# Side-chain replacements in a minibinder against a cell division protein

Target, a cell division protein: MSVVEQYARAHIVTDTDVLIQEDRDAIPVVLRYDPDLDPRAVRFGLPGAHEWTCDRSLLEQGLRAPTGSGEVRVWPCGRVQAVVEFHSAQGVSVVQFESKALLRFLRRTYIAAAEPVRR

Starting binder: SDNFTYFILKYHNPVKSPEGEIVSLTISVSLEKDKKTGERSVDGASVKYGDEEVDFDDVNDAFQSFLRKKGLSKILDKVLNALRKEGFIPN

Backbone model:
Amino acid sequence: MSVVEQYARAHIVTDTDVLIQEDRDAIPVVLRYDPDLDPRAVRFGLPGAHEWTCDRSLLEQGLRAPTGSGEVRVWPCGRVQAVVEFHSAQGVSVVQFESKALLRFLRRTYIAAAEPVRR
Amino acid sequence: SDNFTYFILKYHNPVKSPEGEIVSLTISVSLEKDKKTGERSVDGASVKYGDEEVDFDDVNDAFQSFLRKKGLSKILDKVLNALRKEGFIPN
């Protein structure tokens, strides 16, 4: 089965007053799915070599309604964006993604999981 | 992204609850601009207040009442003023 790796454009929220940002200020976050390692899990790679893992189903559910488990929480923001919280000992990273980028990644993970075993 | 340019309004800070507890507050407002007409509008909003997570279709009375009930009227005014200044909601 093939590993899925995708860069998604995101805005990382730090402690700040009210700020409006256009999409061009977004940074890449790496989305990974390795079905040989864990077919139920997806990984988010943030800048500074920070990585979080959550169930793929948590991400799917969170794109429709607020869903959280452990260190990762996901909820929609309007029709086109989603917010993900990543919790650590140092605090919370709040990251905003386009929903369609996350949906495309999820679709790719299902395609990769359905691929035939090596022939 | 074919028909719209997207913007995000964000706010993230610890705040003090009416009961005096420190809680994490995240406000996110999804914003769009129609590439053809230039019209700017709100796509929706979300608020995370401690462990309470609520989404809203707009920055309407429900959104505003939620923040006022948490004692966050000053932050709400900043959000609405920023949206008005940038033309996402009417003055």
């Amino acid at each position: 089965m093939s590993v899925v790796e995708q860069y998604a454009r995101a805005h990382i929220v730090t402690d700040t007053d009210v700020l409006i940002q256009e999409d061009r200020d977004a940074i890449p976050v790496v989305l990974r799915y390795d079905p040989d390692l864990d077919p139920r899990a997806v990984r988010f790679g943030l800048p500074g070599a920070h990585e979080w893992t959550c169930d793929r189903s948590l991400l799917e559910q969170g794109l429709r309604a607020p869903t959280g488990s452990g260190e990762v929480r996901v909820w929609p923001c309007g029709r086109v964006q989603a917010v993900v919280e990543f919790h650590s000992a140092q605090g919370v990273s709040v990251v905003q993604f386009e929903s369609k980028a996350l949906l495309r990644f999820l679709r790719r993970t299902y395609i990769a999981a359905a691929e035939p075993v090596r022939r | 992204s074919d028909n719209f340019t997207y913007f995000i309004l964000k706010y993230h800070n610890p705040v003090k609850s009416p009961e005096g507890e420190i809680v994490s507050l995240t406000i996110s407002v999804s914003l769009e601009k129609d590439k053809k007409t230039g019209e700017r509008s709100v796509d929706g909003a979300s608020v995370k207040y401690g462990d309470e997570e609520v989404d809203f279709d707009d920055v309407n009375d429900a959104f505003q009442s939620f923040l006022r009930k948490k004692g966050l009227s000053k932050i709400l005014d900043k959000v609405l003023n920023a949206l008005r200044k940038e033309g996402f909601i009417p003055n």

All structures and binding outcomes here were predicted by computation, and none came from an assay.

## Trial 1: Position 53

Introducing E to I at position 53, on the binder's fourth strand, greatly raised predicted affinity. Both side chains lay against target P66 and W75, whose largely nonpolar rings probably suited a hydrocarbon better than a carboxylate. This variant became the current lead.

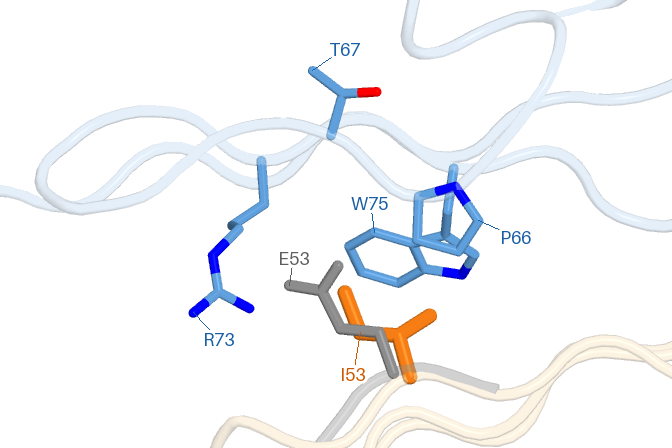
E to I at position 53, with the old side chain gray, the new one orange, and target P66, T67, R73 and W75 blue. Dashes in these pictures mark polar contacts in a single prediction; the text follows the consensus of the predictions, so the two can differ.

## Trial 2: Position 28

With S to N at position 28, on the second strand, modelled binding held about steady. Serine had touched target C77 and hydrogen-bonded to Q96, whereas asparagine rested on target V83, apparently an even trade. The replacement was not kept.

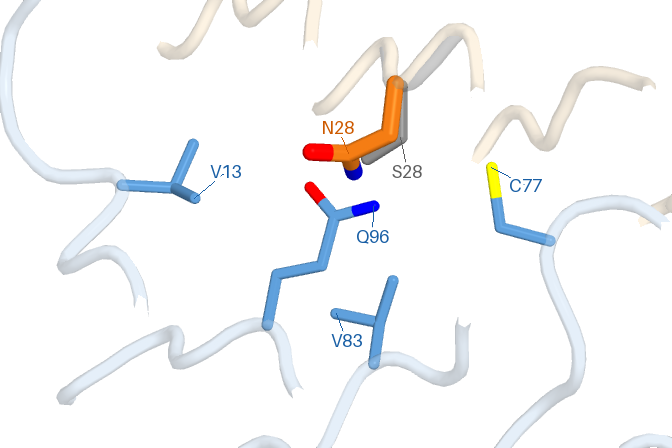
S to N at position 28, beside target V13, C77, V83 and Q96.

## Trial 3: Positions 9 and 53

When L to S at position 9 and I to M at position 53 were made together, predicted recognition deteriorated. Methionine still met target P66 and W75, but serine gave up leucine's packing against target V18 and I20. The binder shifted, and its first strand lost hydrogen bonds to target D23 and Q81. Either replacement could have been responsible, and both were dropped.

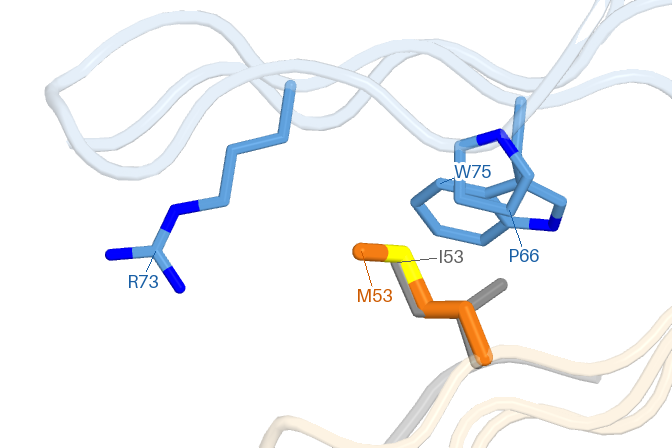
I to M at position 53, beside target P66, R73 and W75.

## Trial 4: Position 9

The outcome of L to I at position 9 was a less stable modelled complex. Isoleucine kept the contacts with target V18 and I20, yet binder Y6 and F7 lost their backbone hydrogen bonds to target D23 and Q81. Branching nearer the backbone may have disturbed the seating of the strand, and leucine stayed.

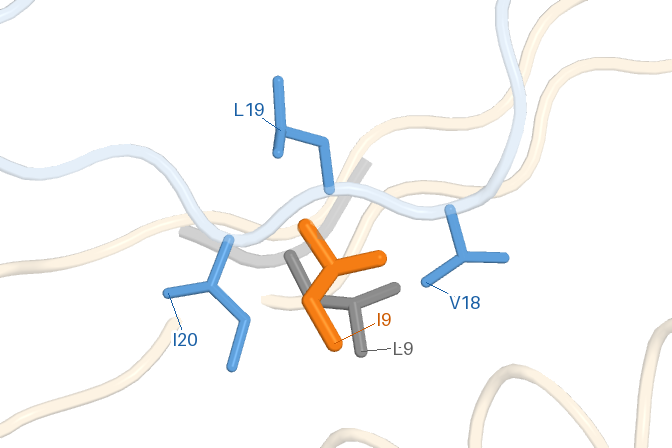
L to I at position 9, beside target V18, L19 and I20.

## Trial 5: Position 44

Introducing G to T at position 44, on the third strand, sharply lowered predicted affinity. Glycine had only grazed target C77 and G78, and with threonine the binder could not be placed reliably. The site may have lacked room for a side chain, or needed glycine's backbone flexibility. Glycine was retained.

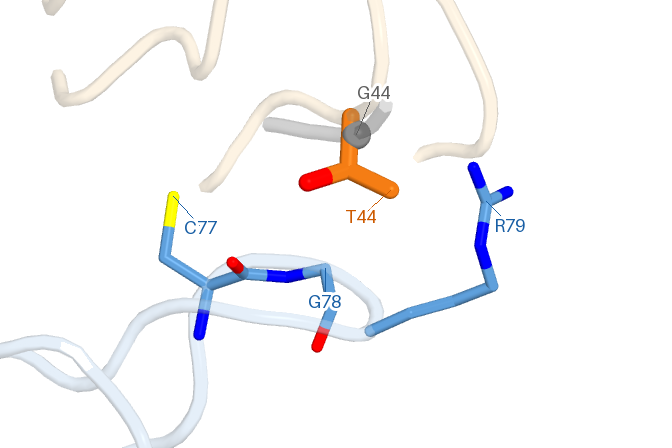
G to T at position 44, beside target C77, G78 and R79.

## Trial 6: Position 46

With S to Y at position 46, also on the third strand, computed binding was far looser. Serine had hydrogen-bonded to target W75 and touched C77. The variant gave no trustworthy bound structure, so crowding by the ring was only a plausible explanation. The current lead stood.

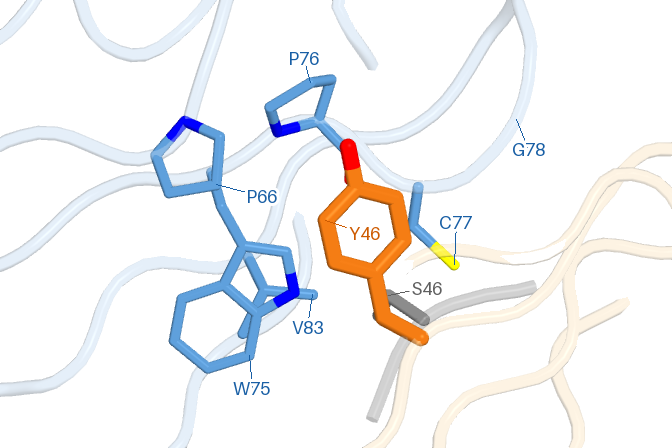
S to Y at position 46, beside target P66, W75, P76 and C77.

## Trial 7: Positions 30 and 86

When S to D at position 30 and E to K at position 86 were made, predicted recognition deteriorated severely. Binder S30, on the second strand, had touched target C77 and hydrogen-bonded to Q81, while binder E86, on the second helix, had leaned on target I20. No dependable binding mode emerged. Burying a charge at position 30 might have been costly, but the effects could not be separated, and neither replacement was kept.

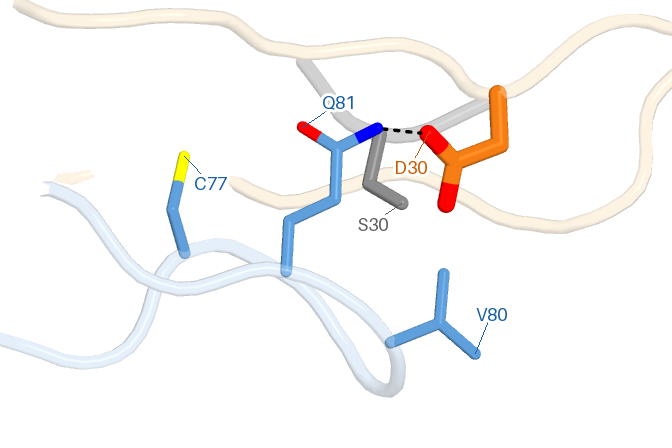
S to D at position 30, beside target C77, V80 and Q81.

## Trial 8: Position 53

The outcome of I to F at position 53 was strong destabilization of the modelled complex. The ring still met target P66 and W75, but binder K10, D43 and K48 lost packing against target L19, V80 and E85, respectively. Nonpolar character alone seemed insufficient, with size and shape also mattering. Isoleucine stayed.

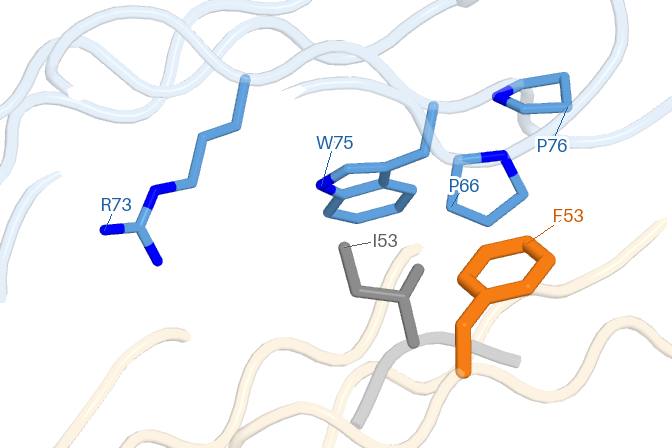
I to F at position 53, beside target P66, R73, W75 and P76.

## Trial 9: Positions 7 and 48

Introducing F to S at position 7 and K to L at position 48 lowered predicted affinity. Serine lost phenylalanine's packing against target I20 and Q21. Leucine, on the third strand, still touched target W75 and removed a positive charge near target R73, but forfeited the salt bridge to target E85. Either loss could have mattered, and the pair was discarded.

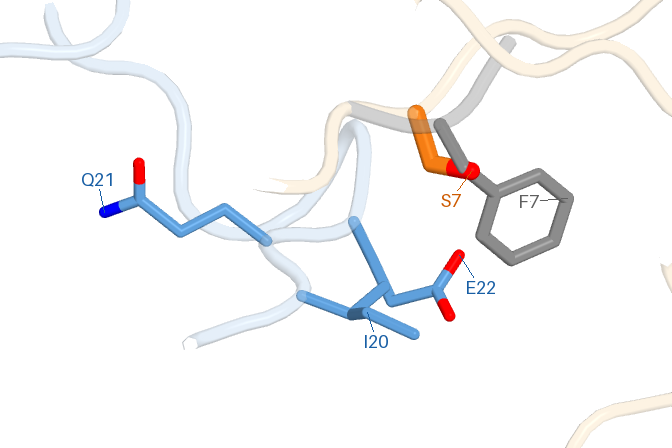
F to S at position 7, beside target I20, Q21 and E22.

## Trial 10: Positions 12 and 53

With H to K at position 12 and I to V at position 53, modelled binding stayed about level. Lysine kept the first strand's backbone bond to target T16 and added a salt bridge to D15. Valine, compact and branched like isoleucine, still met target P66 and W75. The effects may have been small or may have cancelled, and the current lead stood.

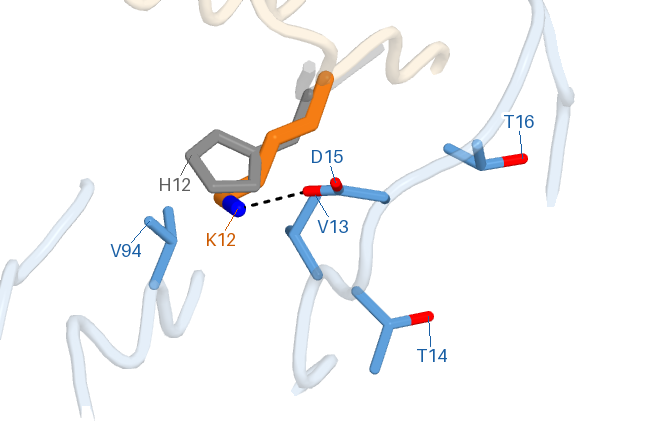
H to K at position 12, beside target V13, T14, D15, T16 and V94.

## Trial 11: Positions 6 and 26

When Y to L at position 6 and T to L at position 26 were made, predicted recognition improved. On the second strand, threonine had only brushed target E85 and V94, whereas leucine reached target W75. The first strand appeared to slide along the target: binder position 6 left target D23 and V80 for V18 and I20, and binder F4 took over from F7 against target I20 and E22. New nonpolar packing may have helped, though neither leucine could be credited alone. Both entered the current lead.

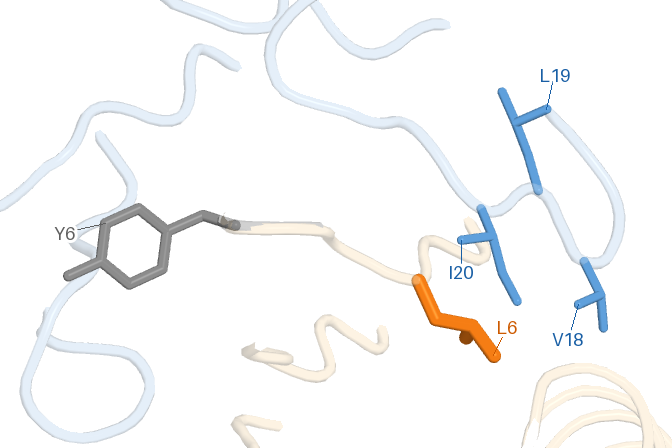
Y to L at position 6, with the old binder laid onto the new pose, beside target V18, L19 and I20.

## Trial 12: Position 7

The replacement of F to N at position 7 left the modelled complex about as stable as before. In the shifted arrangement, phenylalanine had lain against target H11, V13, Q21 and Q96. Asparagine kept the V13 contact and hydrogen-bonded to both glutamines, perhaps offsetting the lost packing. It was not carried forward.

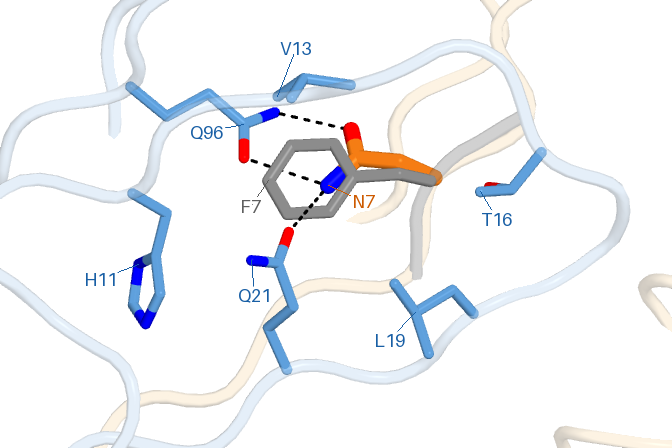
F to N at position 7, beside target H11, V13, L19, Q21 and Q96.

## Trial 13: Positions 29 and 53

Introducing V to L at position 29 and I to F at position 53 greatly lowered predicted affinity. Binder position 29, on the second strand, hardly reached the target in either form. Phenylalanine still met target P66 and W75, but the binder moved, and its F4 left target I20 and E22. Trial 8 made phenylalanine the likelier cause, and both replacements were dropped.

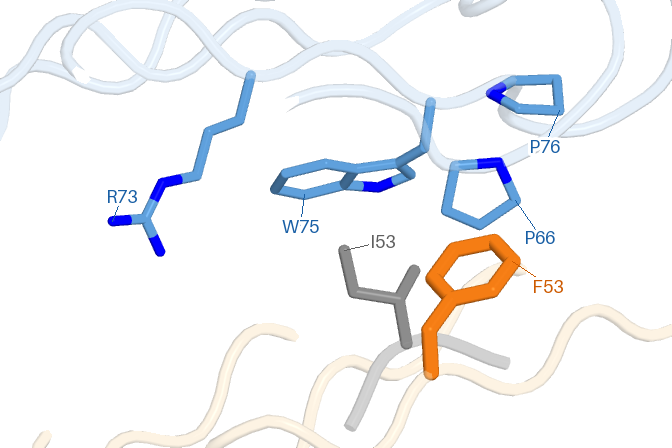
I to F at position 53, beside target P66, R73, W75 and P76.

## Trial 14: Position 55

With D to P at position 55, on the fourth strand, computed binding was tighter. Aspartate had scarcely reached target P76, whereas proline settled against target P66, plausibly extending the nonpolar patch around binder I53. The binder also shifted back toward its earlier arrangement, with its L6 pairing with the backbone of target D23. This variant became the current lead.

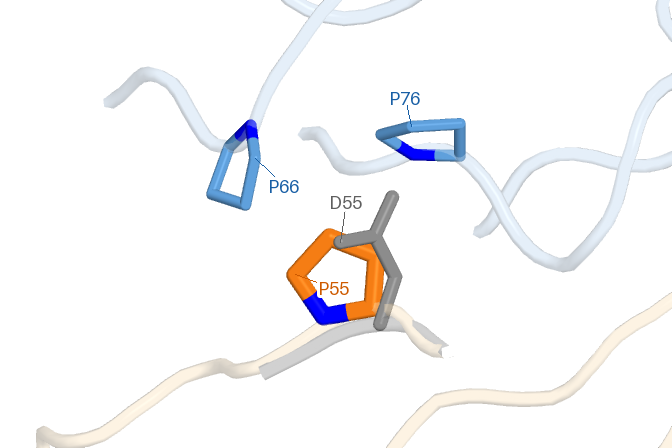
D to P at position 55, beside target P66 and P76.

## Trial 15: Position 8

When I to V at position 8 was made, predicted recognition continued essentially unaltered. Both first-strand residues touched target H11 and Q96 and paired with the backbone of target Q21, suggesting that isoleucine's extra carbon added little. The current lead stood.

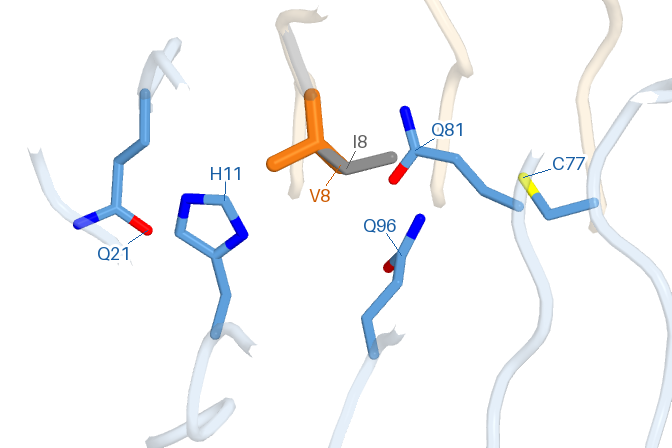
I to V at position 8, beside target H11, Q21 and Q96.

## Trial 16: Position 30

The outcome of S to Y at position 30 was a much less stable modelled complex. Tyrosine still touched target Q81 but lost serine's hydrogen bond to it and the contact with target C77. Binder F7 also lost its backbone bond to that glutamine. The ring was probably too large for the site, and serine stayed.

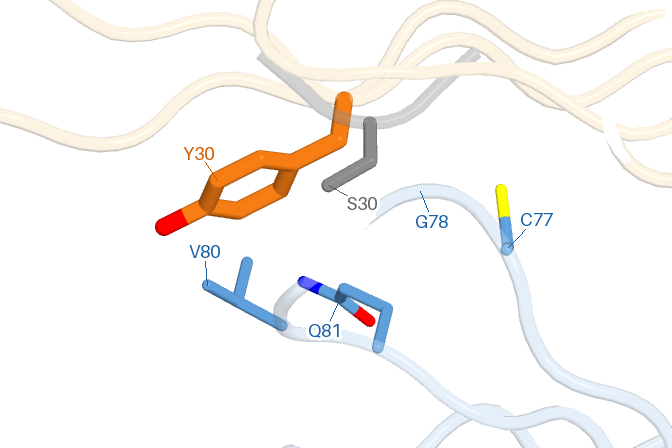
S to Y at position 30, beside target C77, G78, V80 and Q81.

## Trial 17: Position 13

Introducing N to L at position 13, on the first strand, kept predicted affinity about the same. A hydrogen bond to the backbone of target T16 gave way to packing against target D15 and T16, seemingly of similar worth. Asparagine was retained.

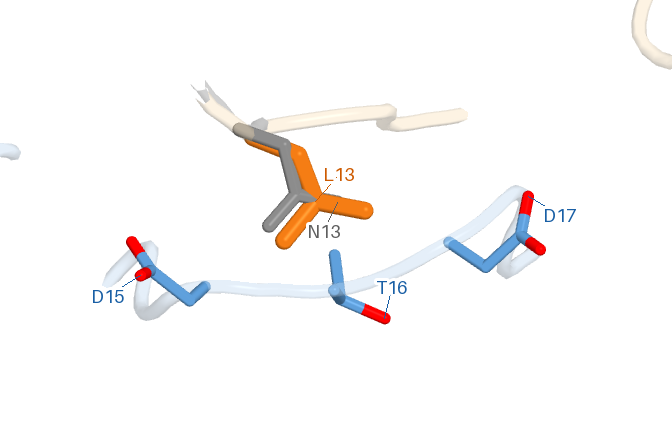
N to L at position 13, beside target D15, T16 and D17.

## Trial 18: Position 46

With S to K at position 46, computed binding was far looser, and the binder's placement became uncertain. Lysine and the earlier tyrosine differed in chemistry but were both large, suggesting that the space beside target W75 and C77 suited only a small residue. Serine stayed.

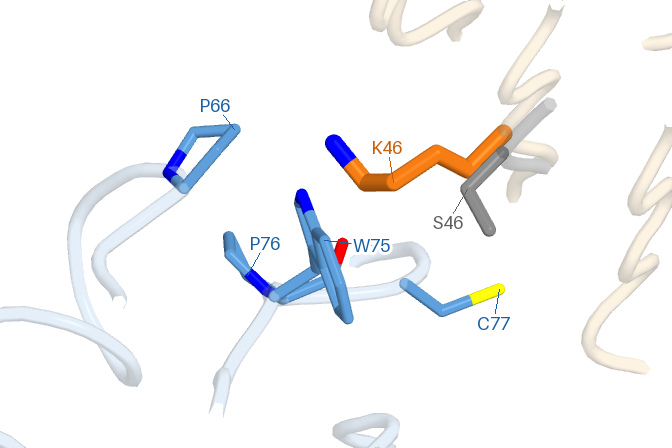
S to K at position 46, beside target P66, W75, P76 and C77.

## Trial 19: Position 26

When L to I at position 26 was made, predicted recognition hardly changed. Leucine in the current lead only skimmed target V13, W75, V83 and V94, while isoleucine sat more closely against W75 and V94. The contacts did not explain why this brought no gain, and leucine was kept.

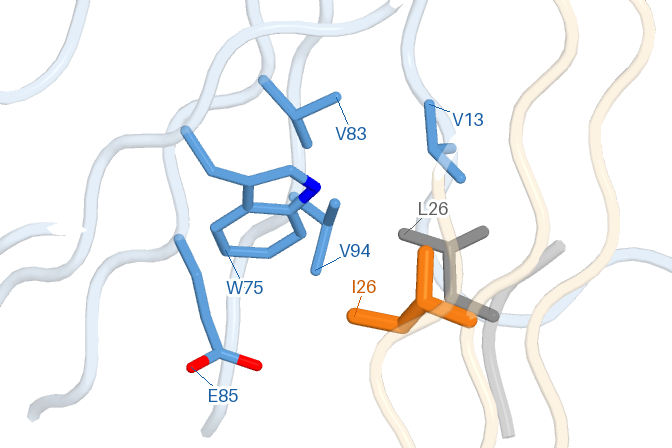
L to I at position 26, beside target V13, W75, V83, E85 and V94.

## What the target wanted from a binder

The best design came from trial 14 and was predicted to bind far better than the start. It carried Y to L at position 6, T to L at position 26, E to I at position 53 and D to P at position 55.

Final binder: SDNFTLFILKYHNPVKSPEGEIVSLLISVSLEKDKKTGERSVDGASVKYGDEIVPFDDVNDAFQSFLRKKGLSKILDKVLNALRKEGFIPN

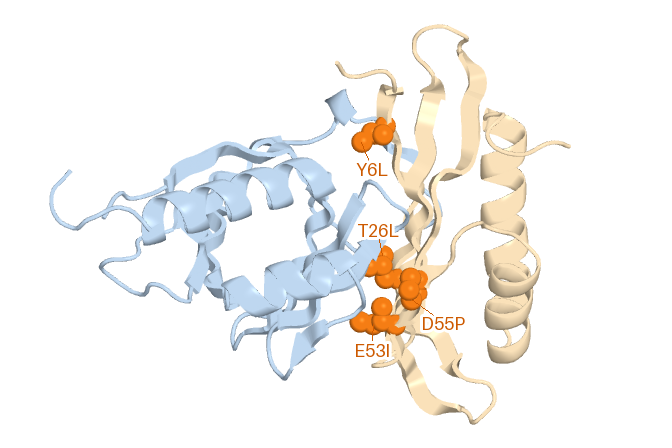
The whole final complex, with the target pale blue, the binder pale orange and the side chains that differ from the start as orange spheres.

The predictions favored a first strand whose backbone paired with the target, through binder L6, I8, K10 and H12 against target D23, Q21, L19 and T16. Leucine was preferred at binder position 9, against target V18 and I20, while binder positions 8, 13, 26 and 28 tolerated the alternatives tried. Salt bridges joined binder E32 and D43 to target R79, and binder K48, D51 and K78 to target E85, R73 and D17, though none was tested alone.

Near target C77, the predictions favored small residues: glycine at binder position 44 and hydrogen-bonding serines at 30 and 46. Over target P66 and W75, they favored a compact, branched nonpolar side chain at binder position 53, with proline nearby at 55. The clearest choices to avoid in the binder were glutamate or phenylalanine at position 53 and added bulk at positions 30, 44 and 46.